The binder covers a surface formed by the target's basic N-terminal loop, the helices beside it and a short loop between two of them. The target is a transposase-like protein from Lewinellaceae, possibly a single domain of it, and the design is an 88-residue minibinder.

Target sequence: MKRSRRKFTAAFKAKVAIEALKERQTLAELAEKFELHPNQISQWKQEFIAGSEQVFETGKGRSTTGPDEVAASEAELQQLYAKIGQLQMERDFLKKT

Starting binder: GPPPPRIRVNDGPPPEAYYEAPGDSPLDVMVYAFRHKGRLRIFLRDGKDDSMYDLEEFEELLREDPELRRRMPLAEAFLAILRRLAAQ

Predicted structure:
Amino acid sequence: MKRSRRKFTAAFKAKVAIEALKERQTLAELAEKFELHPNQISQWKQEFIAGSEQVFETGKGRSTTGPDEVAASEAELQQLYAKIGQLQMERDFLKKT
Amino acid sequence: GPPPPRIRVNDGPPPEAYYEAPGDSPLDVMVYAFRHKGRLRIFLRDGKDDSMYDLEEFEELLREDPELRRRMPLAEAFLAILRRLAAQ
């Protein structure tokens, strides 16, 4: 049966990424199984890996909170605001070393 | 600024075409077009949304979504390539 239009949920992408990480099947085998291109699977795998660190960081990886702001605990938010203030005082020279 | 988007074509069997974003911004658009079981399939990544279309559906999407088309400055060149691949 022809199925042209597909939208991929976060849960489905996570499932595929986890299957890729198990390495019980090649990317080509998974691509055939899920009717995807191997590049799509590799991309979701890398995104899953990159996002996994955020599971252990408070608020950093939630790009769903506010427009482009880091979601963080109150303590981390205060530290970020202090850093921003410091950088704004140094804005005539943006050299970071 | 970021480099412009790029179109890459692989004419090998199976033929593939790519619309590659200049960076990793959620506003960047990436497209992979590939043949699967004799049909051209078009994967679209638009920020956090991933979806798949056939060529007719993808053409309709670009025709009816001016914001997406604006974010794809090379869309017409890419569509011309996709039509050639679909005709093979």

All structures and binding outcomes here are predictions from a modeled interface, not measurements. The binder's fifth strand pairs with the backbone of target Arg6 and Phe8, while its third and fourth strands cover the stretch from target Leu36 to Glu47. Each mutant carries swaps in the template, the best binder up to that point.

## Mutant 1: Lys37Arg

Binder Lys37, in a loop, grazes target Glu32. Predicted affinity following Lys37Arg turns out about the same. Arginine forms a salt bridge with Glu32, perhaps too exposed to add much, and the template stands.

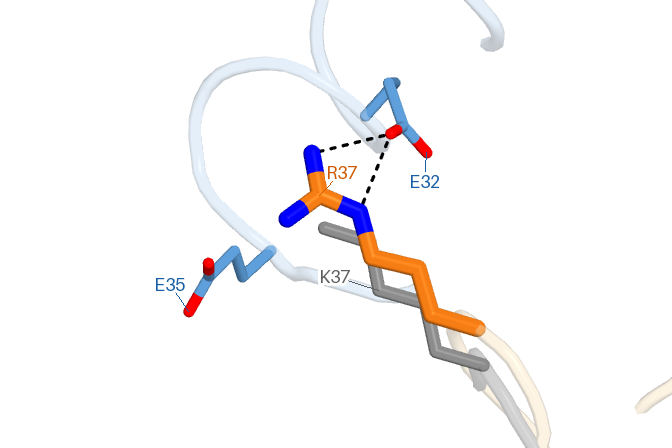
Lys37Arg near target Glu32 and Glu35, with the old side chain gray, the new one orange and target residues blue. Only one of the repeated predictions is pictured each time, with dashes for its possible hydrogen bonds; the description keeps to bonds found in a majority of the models.

## Mutant 2: Phe34Tyr, Arg39Gly, Asp50Lys

Binder Phe34 rests on target Leu36 and His37, and Arg39 skims target Ser4. Binder Asp50 pairs with the backbone of target Phe8, forms a salt bridge with Lys13 and hydrogen-bonds to Trp44. Once these swaps are in the sequence, affinity is expected to be far lower. No reliable binding mode emerges. Repulsion between the new lysine and Lys13 is a plausible cause, though not isolated.

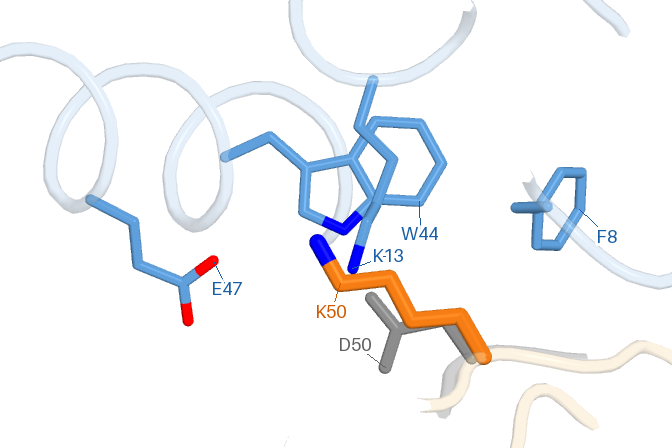
Asp50Lys overlaid on the template's pose, with target Phe8, Lys13, Trp44 and Glu47.

## Mutant 3: Glu57Asp

Glu57, in the binder's first helix, lies against target Ser4 and Arg5. Shortening it appears to have little effect on predicted binding. Aspartate bridges to target Arg3 and hydrogen-bonds to the Ser4 backbone, while binder Lys48 loses its backbone hydrogen bond to target Lys13. These changes may cancel.

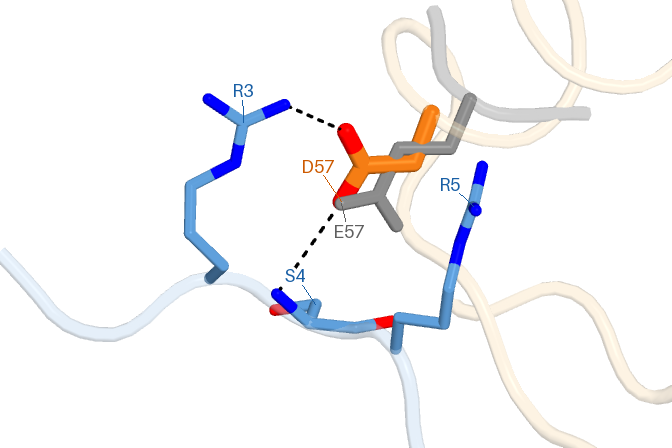
Glu57Asp beside target Arg3, Ser4 and Arg5.

## Mutant 4: Phe43Tyr

Phe43, on the binder's fourth strand, nestles against target Phe8, Gln40 and Trp44. The computed call on Phe43Tyr is no real difference. The ring keeps Phe8 and Gln40 but leaves Trp44, a loss possibly offset by new contacts elsewhere with target Glu35 and Arg3.

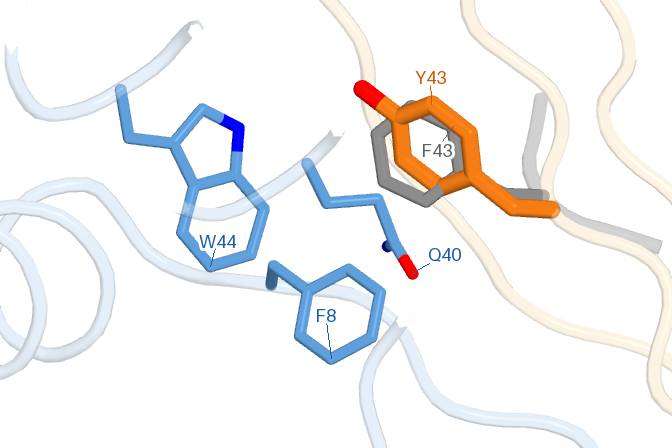
Phe43Tyr with target Phe8, Gln40 and Trp44.

## Mutant 5: His36Ser

His36, on the binder's third strand, only brushes target Glu32 and Glu35. Predicted affinity following His36Ser turns out higher, and this becomes the template. Serine itself makes little contact, but binder Lys37 gains a salt bridge with Glu35, and binder Tyr32 reaches target His37. The smaller side chain may give its neighbor room.

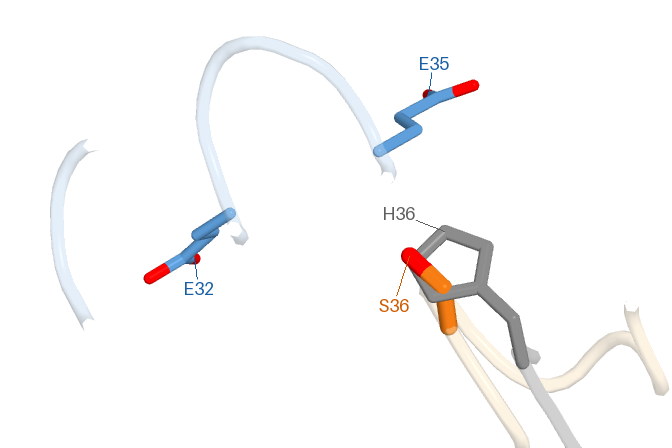
His36Ser near target Glu32 and Glu35.

## Mutant 6: Tyr53Asp, Asp54Ser, Glu57Asp

These binder residues run from the fifth strand into the first helix, and none holds a steady target contact in this template. With the swaps in place, affinity is expected to be lower. Asp53 bridges to target Arg5 and Asp57 hydrogen-bonds to target Ser4, so the new contacts do not explain the decline.

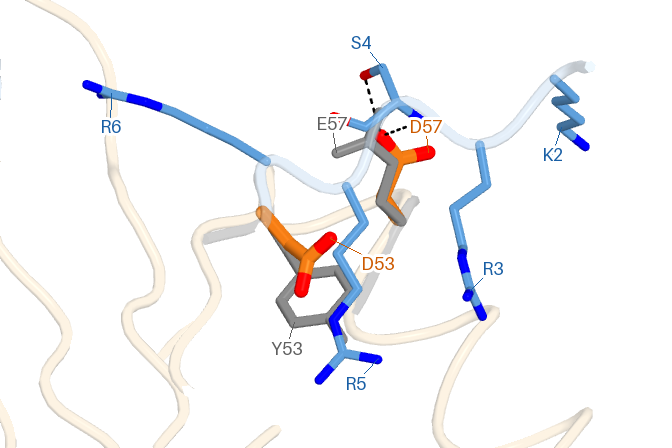
Glu57Asp and Tyr53Asp along target Lys2 through Arg6.

## Mutant 7: Met30Asn, Phe43Leu

Binder Met30 lightly touches target Gln43, while binder Phe43 sits against target Phe8, Gln40 and Trp44. The pair appears to impair predicted binding severely, leaving no dependable pose. Leucine may fit the aromatic patch less well than a flat ring, although Met30Asn could also contribute.

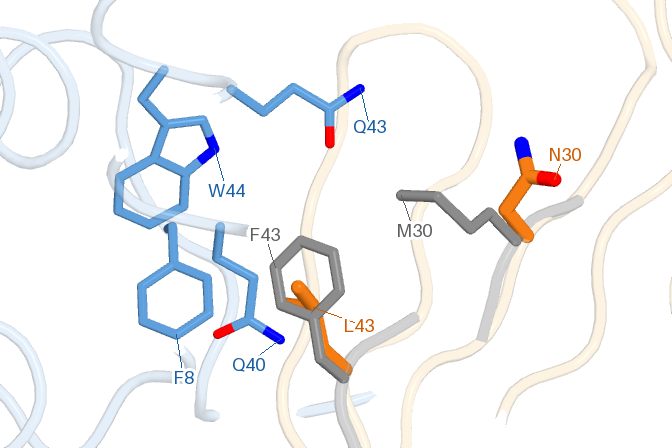
Phe43Leu and Met30Asn overlaid on the template's pose, with target Phe8, Gln40, Gln43 and Trp44.

## Mutant 8: Asp24Glu, Tyr32Arg, Lys37Arg

Binder loop residue Asp24 has no steady partner, Tyr32 covers target His37, Asn39 and Gln40, and Lys37 pairs with target Glu35. The computed call is better, and all three swaps enter the template. Arg32 lies along His37 and Asn39, while Arg37 bridges to both target Glu32 and Glu35 and hydrogen-bonds to the Glu32 backbone. Arginine's broad charged group suits paired acids, but Lys37Arg alone was neutral in the starting binder, so credit remains unassigned.

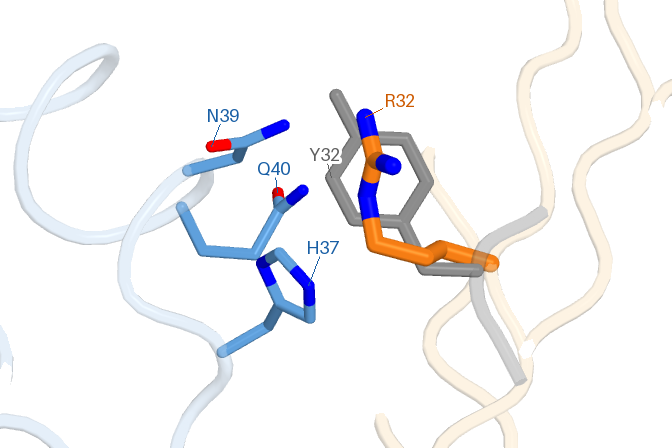
Tyr32Arg with target His37, Asn39 and Gln40.

## Mutant 9: Arg39Met, Phe43His, Tyr53His

Binder Arg39 has no lasting contact, Phe43 occupies the aromatic patch, and Tyr53 now leans on target Arg5. Predicted affinity following these swaps turns out far lower. Both histidines keep their predecessors' partners and methionine gains none, so contacts offer no explanation. A more polar ring at position 43 is one possible cost.

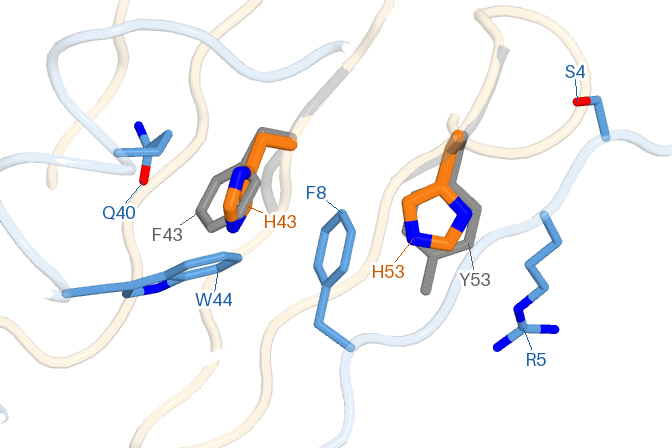
Phe43His and Tyr53His with target Ser4, Arg5, Phe8, Gln40 and Trp44.

## Mutant 10: Arg41Tyr

Arg41, on the binder's fourth strand, makes no persistent target contact. Once Arg41Tyr is in the sequence, affinity is expected to be far lower. Tyrosine finds no steady partner either, and the binder shifts: its Glu16 loses a hydrogen bond to target His37, and its Arg32 leaves His37 and Asn39 for Gln43. Arginine may help set the docking position through its charge or shape.

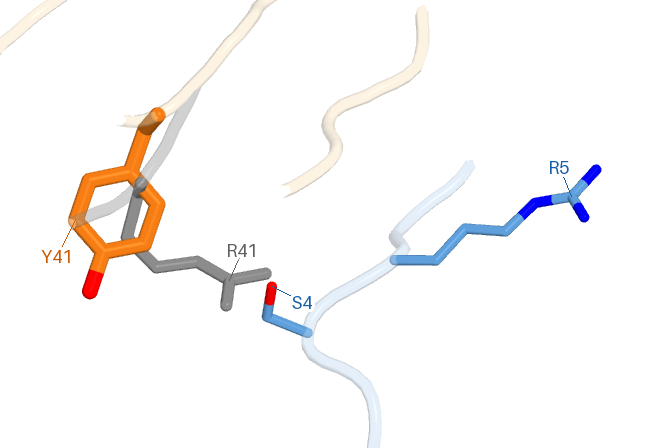
Arg41Tyr with target Ser4 and Arg5.

## Mutant 11: Phe43Val

Binder Phe43 again starts against target Phe8, Gln40 and Trp44. Phe43Val appears to impair predicted binding. Valine retains only Phe8, probably because it is too short to span the patch.

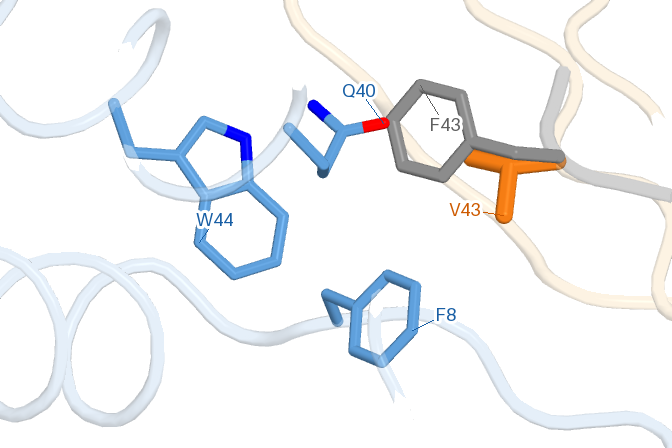
Phe43Val with target Phe8, Gln40 and Trp44.

## Mutant 12: Tyr53Asp

Tyr53, on the binder's fifth strand, rests against target Arg5. The computed call on Tyr53Asp alone is far worse, with no trustworthy docking. Despite its complementary charge, aspartate lacks the ring's surface and is a poor strand former, which may unsettle the strand that pairs with the target.

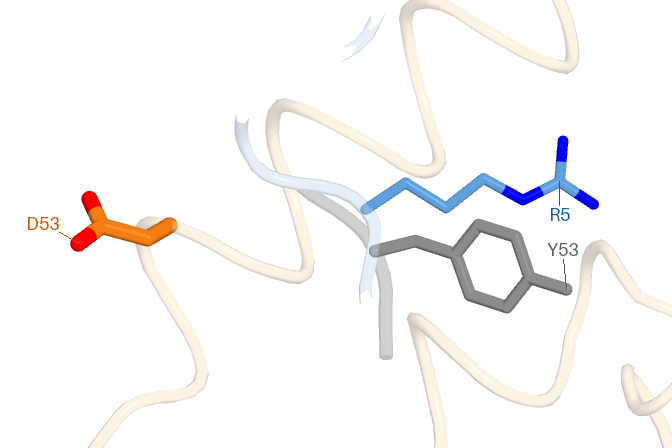
Tyr53Asp overlaid on the template's pose, beside target Arg5.

## Mutant 13: Met52Gln, Phe78Leu

Binder Met52 pairs with the backbone of target Arg6 and touches Phe8, while Phe78, in the binder's third helix, has no steady target contact. Predicted affinity following the two swaps turns out higher, and both join the template. Glutamine keeps methionine's contacts and adds a hydrogen bond to the backbone of target Glu35, a residue that binder Phe34 now also touches. That bond may explain the gain, but an indirect effect of Leu78 cannot be excluded.

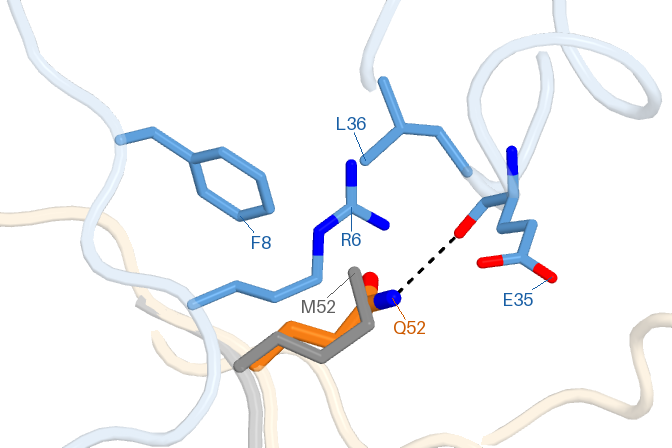
Met52Gln with target Arg6, Phe8, Glu35 and Leu36.

## Mutant 14: Ser36Phe, Arg37Lys

Binder Ser36 scarcely reaches target Glu35, whereas Arg37 engages both Glu32 and Glu35. With both swaps in the sequence, affinity is expected to be lower. Phenylalanine lies against the two glutamates, and lysine keeps only the Glu32 bridge. Bulk at position 36 may obstruct its neighbor's pairing, though the swaps are not separated.

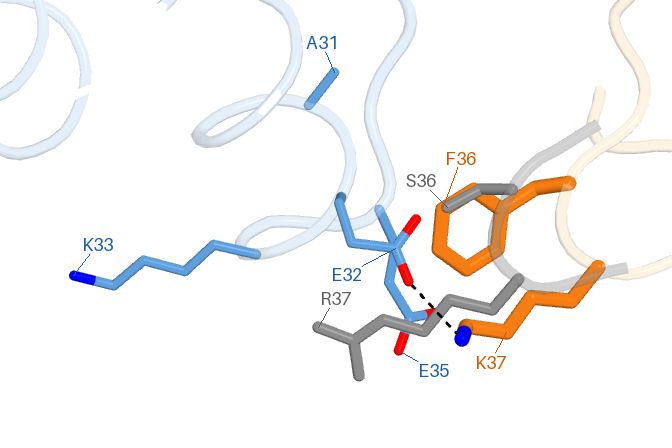
Arg37Lys and Ser36Phe with target Ala31, Glu32, Lys33 and Glu35.

## Mutant 15: Arg32Lys, Tyr53Ile, Glu60Asp

Binder Arg32 lies on target His37 and Asn39 and hydrogen-bonds to Gln40. Binder Tyr53 now just grazes target Ser4 and Arg5, and Glu60 has no steady partner. The swaps appear to impair predicted binding sharply. Lys32 makes only a hydrogen bond to Asn39, and binder Phe43 loses target Trp44. These losses may outweigh the contacts of Ile53 with target Arg5 and Asp60 with target Lys2.

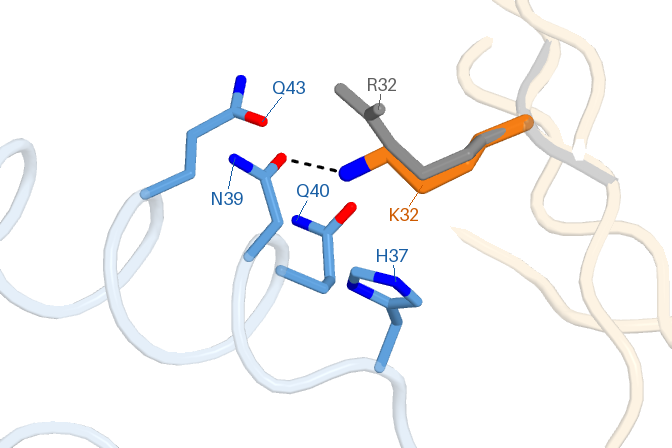
Arg32Lys, with the template overlaid on the mutant's pose, near target His37, Asn39, Gln40 and Gln43.

## Mutant 16: Arg45Glu, Tyr53Val, Glu60Met

Binder Arg45 bridges to target Glu47, close to the like charge of target Lys13, while binder Tyr53 and Glu60 make little or no contact. The computed call is far worse, and no convincing complex forms. Glutamate would presumably repel Glu47, but losing Tyr53 may matter too.

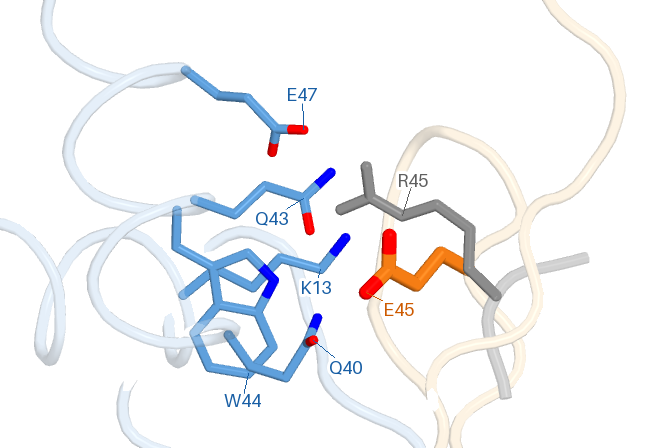
Arg45Glu overlaid on the template's pose, with target Lys13, Gln40, Gln43, Trp44 and Glu47.

## The resulting design

Mutant 13 is the best overall and is predicted to bind far better than the starting binder, with a confidently modeled interface. It carries Asp24Glu, Tyr32Arg, His36Ser, Lys37Arg, Met52Gln and Phe78Leu.

Final binder: GPPPPRIRVNDGPPPEAYYEAPGESPLDVMVRAFRSRGRLRIFLRDGKDDSQYDLEEFEELLREDPELRRRMPLAEALLAILRRLAAQ

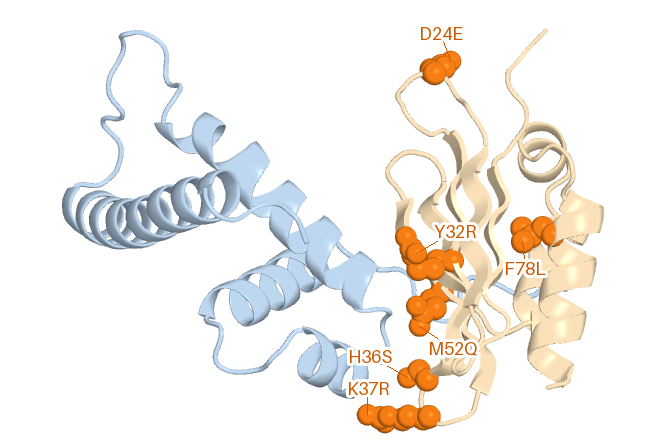
The final complex, with the target pale blue, the binder pale orange and side chains that differ from the start as orange spheres.

The predictions favor a binder strand paired with the target's N-terminal loop, with Asp50 meeting target Lys13 and Trp44, and Gln52 reaching the backbone of target Glu35. The patch around target Phe8 suits a large aromatic ring at binder position 43, either phenylalanine or tyrosine. The target's acids are met by arginines: binder Arg37 at Glu32 and Glu35, Arg41 at Glu35, and Arg45 at Glu47. A small residue is favored at binder position 36, while binder Glu16, Arg32 and Phe34 surround target His37.

The predictions disfavor valine at binder position 43, tyrosine at 41 and aspartate at 53, the last two showing that residues with little direct contact can still matter. On the less certain evidence of combined swaps, they also argue against charge reversal at 45 or 50, leucine or histidine at 43, other replacements for Tyr53, and phenylalanine at 36.